Client: The target is an endoribonuclease L-PSP/chorismate mutase-like domain-containing protein.

Target sequence: MATAARLRELGIVLPVFQEAVGTYRKCIRDGNRLLTSTHFGMDENGKLVPGKVGEGDLATISPVQAETLARNAGLRLLSTLSHHLGGDLDRVEQVIKLVGVVNGTPDFSGHGKVIDGCCDVLCDVLGEERGKGVRTCLGSGSLAAAVTVDLEVRVRD

Starting minibinder: GPAEELAQMQRDFAEVQAWYRGEFEQRMRAAGGDGARRERERRHYKFQRELMQDAFNEQVANWRAAQ

Folding the sequences together gives this model.
Amino acid sequence: MATAARLRELGIVLPVFQEAVGTYRKCIRDGNRLLTSTHFGMDENGKLVPGKVGEGDLATISPVQAETLARNAGLRLLSTLSHHLGGDLDRVEQVIKLVGVVNGTPDFSGHGKVIDGCCDVLCDVLGEERGKGVRTCLGSGSLAAAVTVDLEVRVRD
Amino acid sequence: GPAEELAQMQRDFAEVQAWYRGEFEQRMRAAGGDGARRERERRHYKFQRELMQDAFNEQVANWRAAQ
């Protein structure tokens, strides 16, 4: 299961990891687990895309666009994990839990499909067994981004 | 060139900040004179601004790495 080869086959270059500026860490290791803080969905150029997700006049981001933002957030999660694992994603033994939050309009109900974007990239890179954990998909009342994700994984030495 | 690309990234980020500032101001108006609610809104806004700044820093770092 060479994740580097899968990334090459998929044509994926992980984004560059940056430390947080606030009073939190992007990732912490506790024993054989890595836990991340929230990661915002970004476009293909790494640009933050703010707004509400939905189909109506109150939305500025379509569900399809939000799914792509969630996929890119998954790439940011993988970059954070890779950084904390010395560049070796093969050390991710199992994705345990994914939390996805969608900044949807009040009538939006497509949260799971949006977060599928993140789940899909984790599985594409790590494989179906290792990349698929439990998940919770929620809405939000106020976020500076359309989509956020965070992750807990079990790792090997 | 690269200087103009960075300047555009900075302008785009300012638009993102302005959008979320508008959300914050609306929520502050809704809070009215409720001091506790206003304080919670200020704390939430501060946290979101920090996350936005982290996202922008990452965007710039990735752009620089690609130069």

Consultant: All structures and outcomes here are computed predictions, untested by experiment.

Client: Binder Q48, in helix 2, rests against target L143 and A144 and hydrogen-bonds to the A144 backbone. Would a Q48N mutant be expected to lose grip?

Consultant: Yes, its predicted grip loosens greatly, and it has no reliable placement on the target. Asparagine keeps the amide but is one carbon shorter, so it probably cannot reach that backbone.

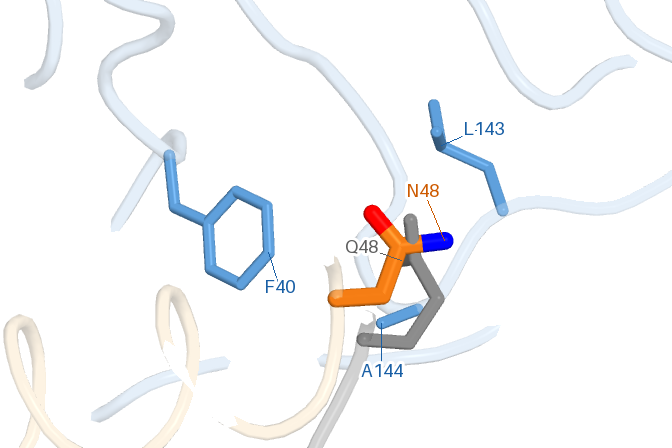
Q48N, with the old side chain gray, the new one orange, and target F40, L143 and A144 blue. The close-ups each come from a single predicted structure, whose polar contacts are dashed; the text follows the consensus of the predictions, so the two can differ.

Client: Binder E58 touches target Q18 and forms salt bridges with target K26 and R76. Will the target be bound less tightly in the model after E58L?

Consultant: Yes, far less tightly, with no dependable pose predicted. Leucine is uncharged, so losing the pairing with this basic patch is the likely cause.

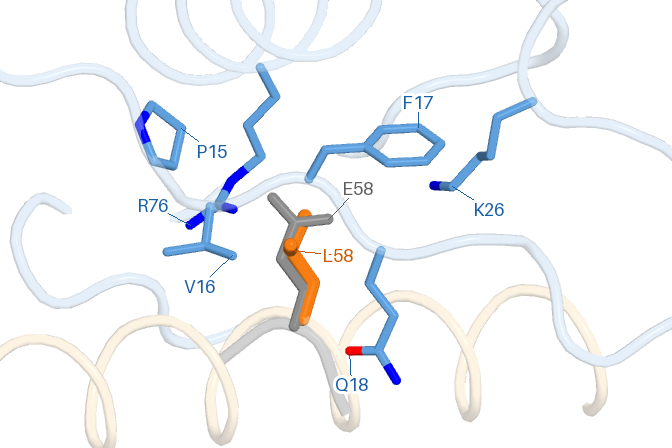
E58L beside target Q18, K26 and R76.

Client: Binder N62 lies against target P15 and V16, hydrogen-bonding to the latter's backbone. Does N62S make a weaker predicted binder?

Consultant: Not weaker; it is predicted to be stronger, and becomes the current lead. Serine keeps the backbone bond with less bulk, which may let the helix settle differently. Binder E50 gains contact with target V21, G22 and Y24, while binder E58 leaves target Q18 and K26.

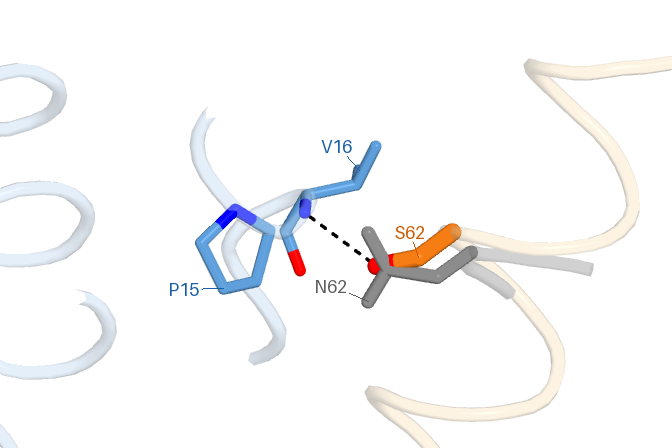
N62S beside target P15 and V16.

Client: Binder D54 touches target A20 and hydrogen-bonds to target Y24 and the V21 backbone. Good or bad for predicted binding: D54S?

Consultant: Very bad, with no convincing complex predicted. Serine is probably too short to span both hydrogen-bond partners.

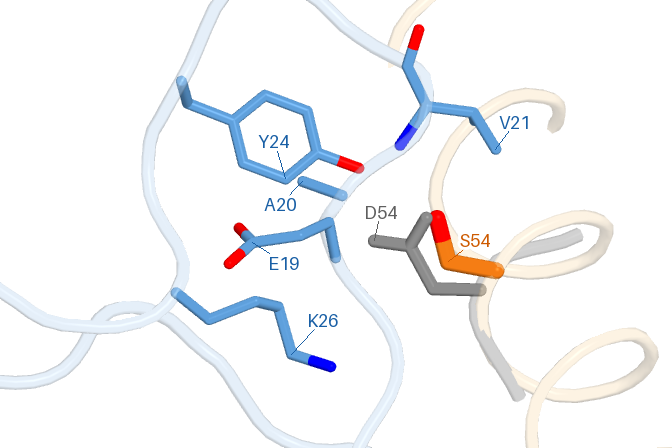
D54S laid onto the earlier pose, near target A20, V21 and Y24.

Client: Binder Q48 and D54 each bond to the target's backbone. Are Q48R and D54R together tolerated without loss of computed affinity?

Consultant: No, computed affinity falls sharply and the pose is uncertain. Long, positive arginines probably fit these polar sites poorly, though neither can be blamed separately.

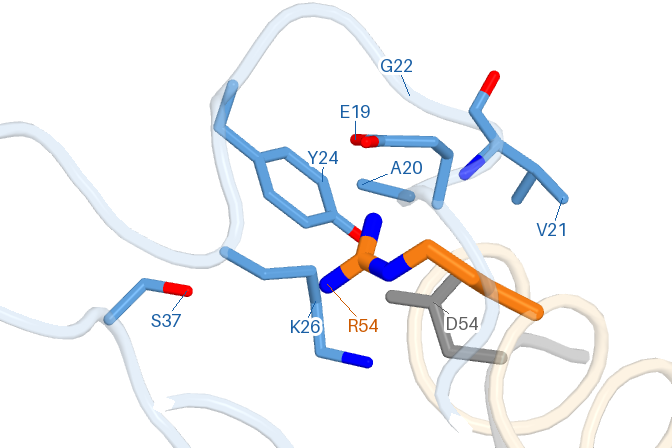
D54R laid onto the earlier pose, near target V21, Y24 and K26.

Client: D54E lengthens the binder's contact with target V21 and Y24, and N57T replaces a residue touching target Q18. Would this double mutant lose its modelled grip?

Consultant: Yes, its modelled grip is much looser, with no settled pose. Glutamate keeps the charge, hinting that aspartate's exact reach matters, but N57T may contribute.

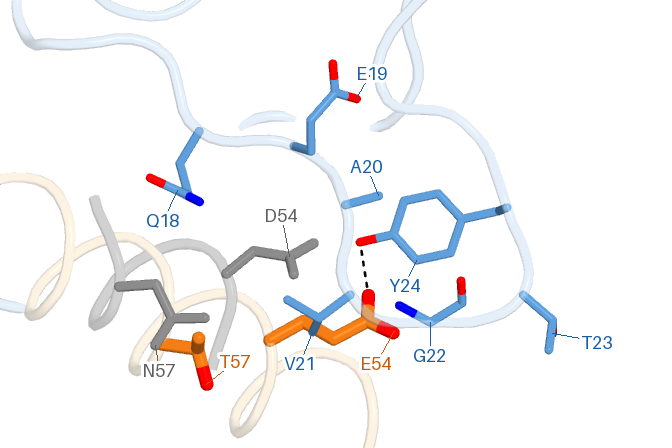
D54E and N57T near target Q18, V21 and Y24.

Client: In helix 1, binder Y20 hydrogen-bonds to target S142 and leans on L143 and A144. Is the target predicted to be held less tightly after Y20A?

Consultant: Yes, much less tightly in the model. Alanine makes no lasting contact, binder V16 loses target L48 and P50, and binder W19 loses target G51. Binder D54 and Q59 gain polar links to target K26 and N45, respectively, but the tyrosine seems necessary to seat helix 1.

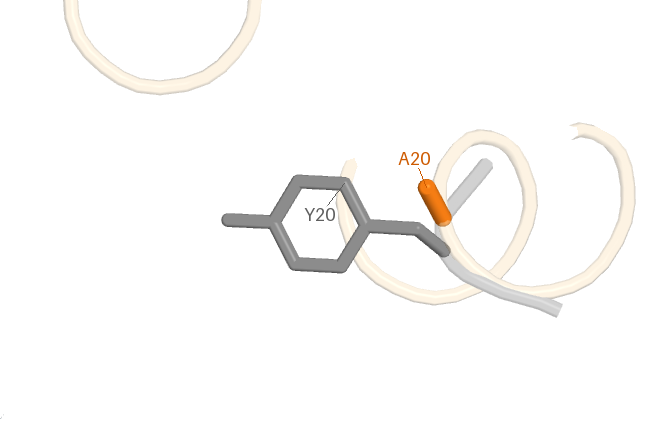
Y20A, with the old binder laid onto the new pose.

Client: Binder V16 touches target L48 and P50, and binder S62 bonds to the backbone of the target's V16. Do V16F and the reversion S62N make a weaker predicted binder?

Consultant: Not weaker, just about equivalent in the prediction, so the current lead stays. Phenylalanine adds target V49 and A144 to its contacts, and asparagine regains target P15. Since serine was the better residue at 62, the extra packing may offset the reversion.

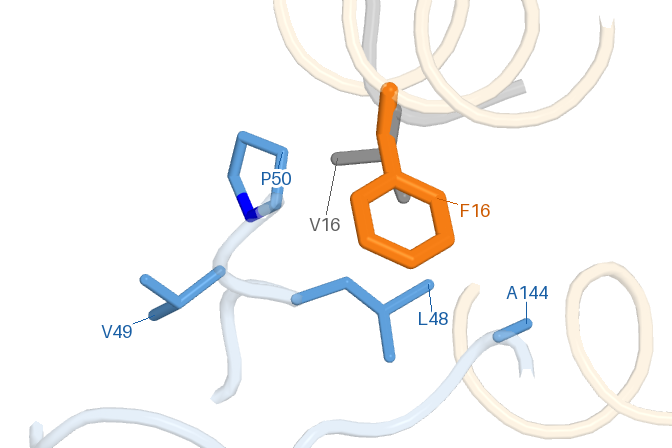
Binder V16F among target L48, V49, P50 and A144.

Client: Binder D12 forms a salt bridge with target K47, and binder L51 nestles against target Y24, T38 and F40. Good or bad for modelled binding: D12S with L51D?

Consultant: Very bad, and no trustworthy pose is predicted. Burying a charge against aromatic rings is probably costly, although the lost salt bridge could also matter.

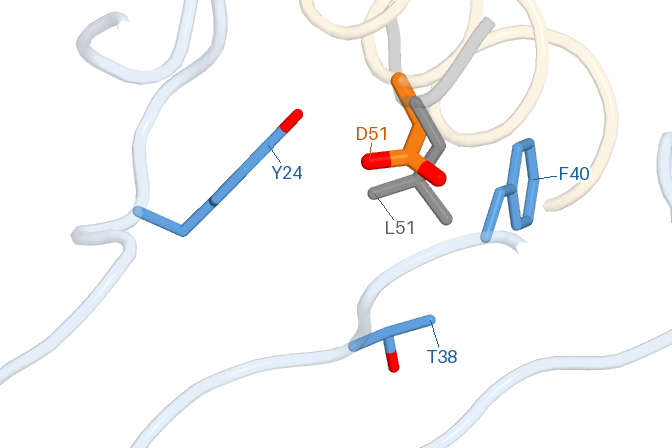
L51D laid onto the earlier pose, near target Y24, T38 and F40.

Client: Binder A61 sits against target V16 and Q18. Is A61L tolerated without loss of predicted affinity?

Consultant: No, predicted affinity drops. Leucine keeps only target V16, and binder E50 and D54 stop packing against target Y24, though binder E58 regains target K26. The added bulk may nudge helix 2 out of place.

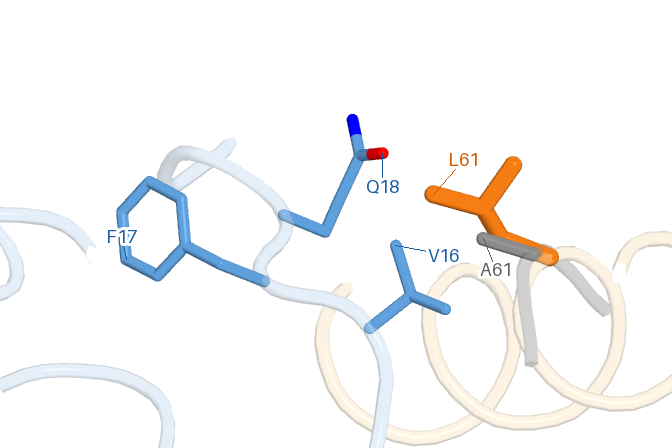
A61L beside target V16, F17 and Q18.

Client: Binder V16 meets target L48 and P50, while binder E58 now touches target P15 and pairs with R76. Would a mutant with V16K and E58Y be expected to lose grip?

Consultant: Yes, its expected grip loosens greatly, and its placement is unclear. One substitution puts charge on a nonpolar patch and the other removes a salt bridge; either could be responsible.

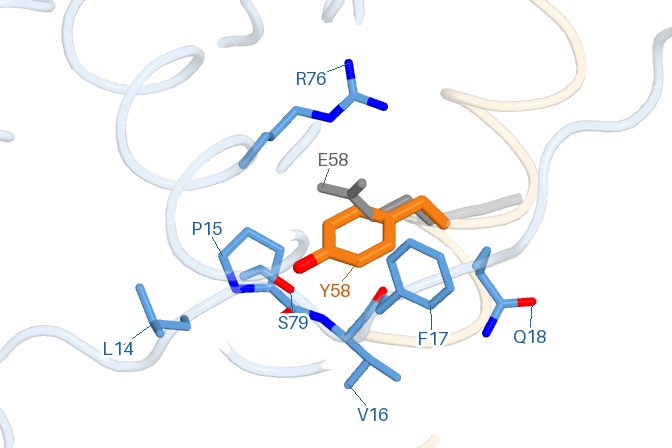
E58Y laid onto the earlier pose, near target P15, F17 and R76.

Client: Binder Y20 engages the target's S142 to A144 loop, and binder A61 meets target V16 and Q18. Will modelled binding be less tight after Y20K with A61F?

Consultant: Yes, far less tight, with no credible pose predicted. Removing the tyrosine and enlarging residue 61 each hurt before, so both may contribute.

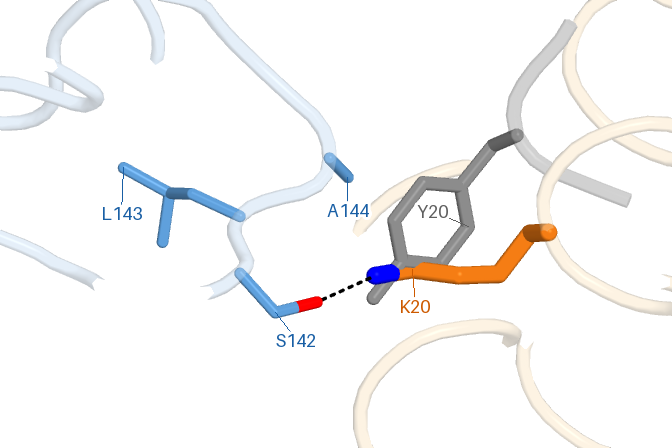
Y20K beside target S142, L143 and A144.

Client: Returning to binder E58, next to target P15 and R76, does E58F alone make a weaker predicted binder?

Consultant: Yes, a much weaker one is predicted. The ring touches target P15, V16, F17 and R76, and binder D54 and A55 gain contacts with target K26 and F40, respectively. Broader packing apparently cannot replace the salt bridge to R76.

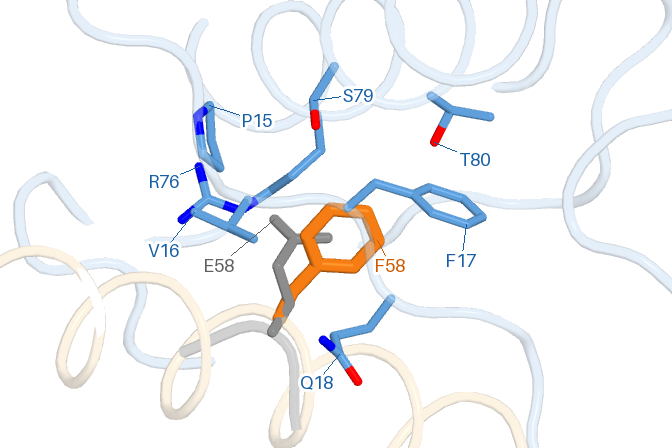
E58F among target P15, V16, F17 and R76.

Client: Binder Q26 has no persistent target contact, and binder F47 rests on target Y24. Good or bad for predicted binding: Q26A with F47H?

Consultant: Good: predicted binding improves, and this mutant, which retains N62S, becomes the current lead. Histidine still meets Y24 and alanine stays off the target, so the contacts don't explain the gain or show which substitution provides it.

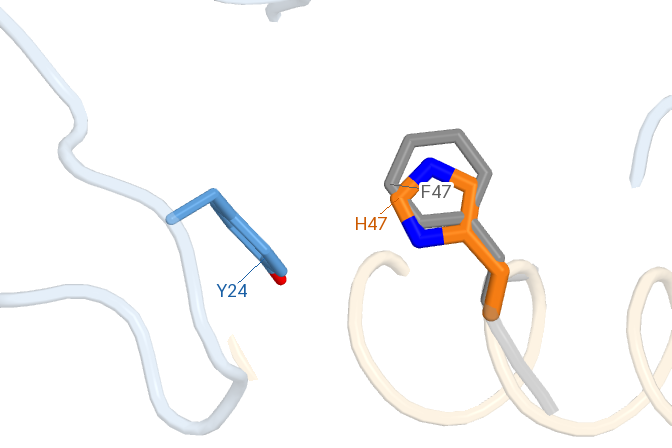
F47H beside target Y24.

Client: Binder L51 now lies against target Y24 and F40, and binder D54 still bonds to target V21 and Y24. Are L51Y and D54M tolerated without loss of computed affinity?

Consultant: No, much of the computed affinity is lost, along with any clear pose. Tyrosine may crowd the leucine's site, and methionine cannot reproduce aspartate's hydrogen bonds.

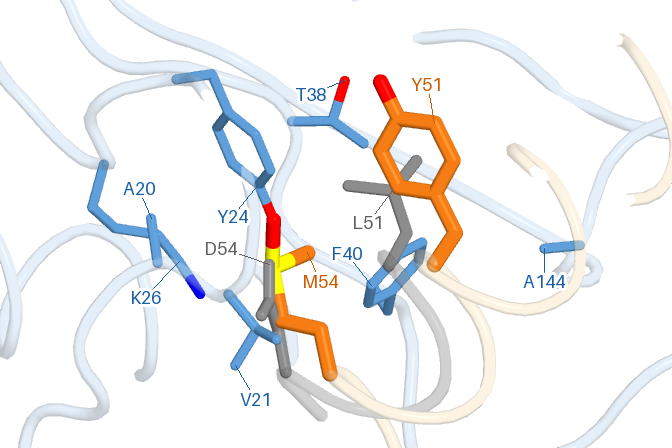
L51Y and D54M near target V21, Y24 and F40.

Client: Binder E23 forms a salt bridge with target K52, and binder N57 touches target Q18. Would E23D with N57S loosen the predicted grip?

Consultant: Yes, the predicted grip loosens greatly. Aspartate trades the salt bridge for a hydrogen bond to target S142, serine still touches Q18, and binder W19 loses target A144. The shorter acid may fail to reach K52, but its effect isn't isolated.

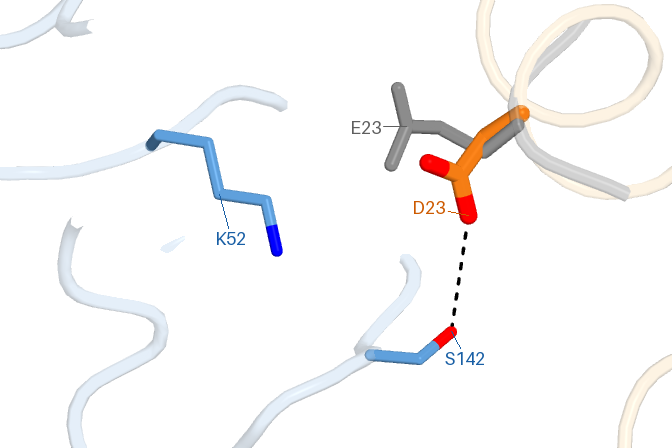
E23D with target K52 and S142.

Client: With binder L51 against target Y24 and F40, will the target be bound less tightly in the model after L51T alone?

Consultant: Yes, far less tightly, and no reliable arrangement is predicted. Smaller and more polar, threonine probably covers those rings poorly.

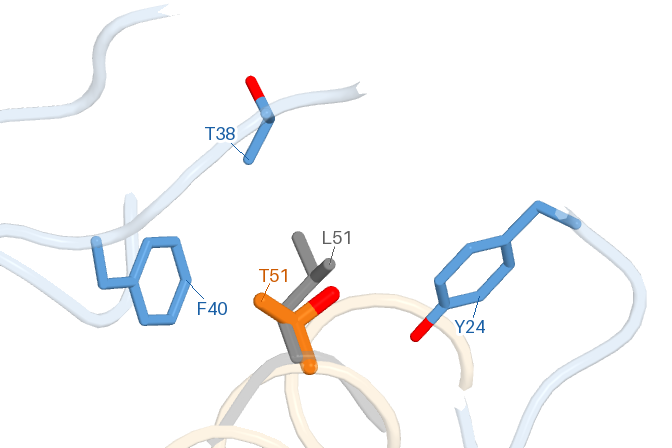
L51T laid onto the earlier pose, near target Y24, T38 and F40.

Client: Binder G1, in the terminal loop, makes no stable contact. Is G1S tolerated without loss of predicted affinity?

Consultant: Yes, predicted affinity is about unchanged, and the current lead stays. Serine also has no lasting contact, which probably explains the indifference.

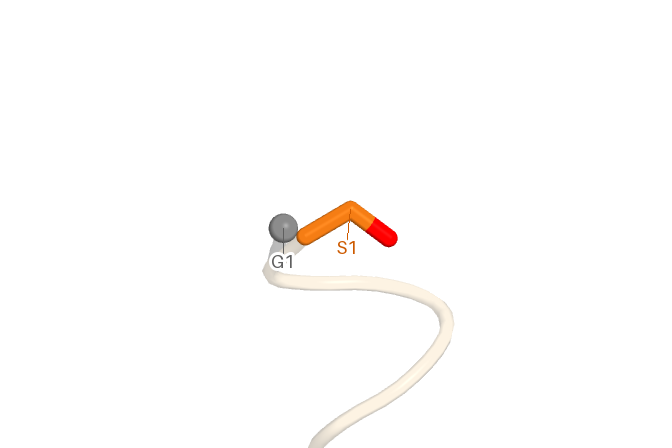
G1S, with no target residue close enough to be drawn.

Client: Which design is best overall, and what does this target want?

Consultant: The best carries Q26A, F47H and N62S. It is predicted to be far better than the start, with a confidently modelled interface.

Final sequence: GPAEELAQMQRDFAEVQAWYRGEFEARMRAAGGDGARRERERRHYKHQRELMQDAFNEQVASWRAAQ

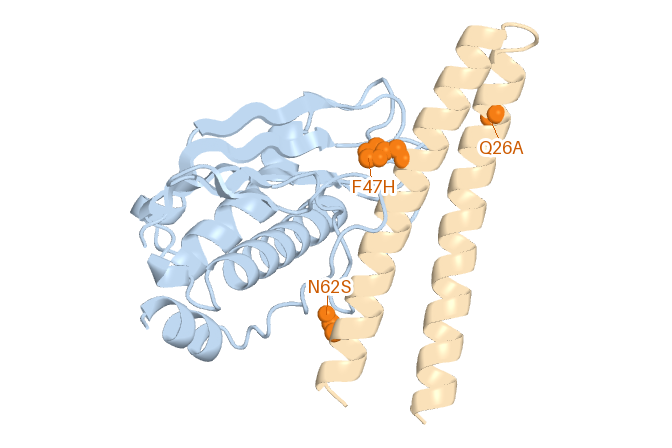
The final complex, with the target pale blue, the binder pale orange, and side chains that differ from the start as orange spheres.

Consultant: The predictions favor a helix 2 that fits the target's loops precisely. That means glutamine at binder position 48 to reach the target's A144 backbone, leucine at 51 against target Y24 and F40, and aspartate at 54 bonding to target V21 and Y24. Glutamate at 58 pairs with R76 on a target helix. Near target V16, small residues do best: alanine at 61 and serine at 62.

On helix 1, they favor tyrosine at 20 against the target's S142 loop, a nonpolar residue at 16 and, less certainly, glutamate at 23 facing target K52. Binder A26 and H47 are supported only as a pair.

They argue against shortening the polar anchors at 48 and 54, putting polarity at 51, adding bulk at 61, or trading the charge at 58 for hydrophobic contact.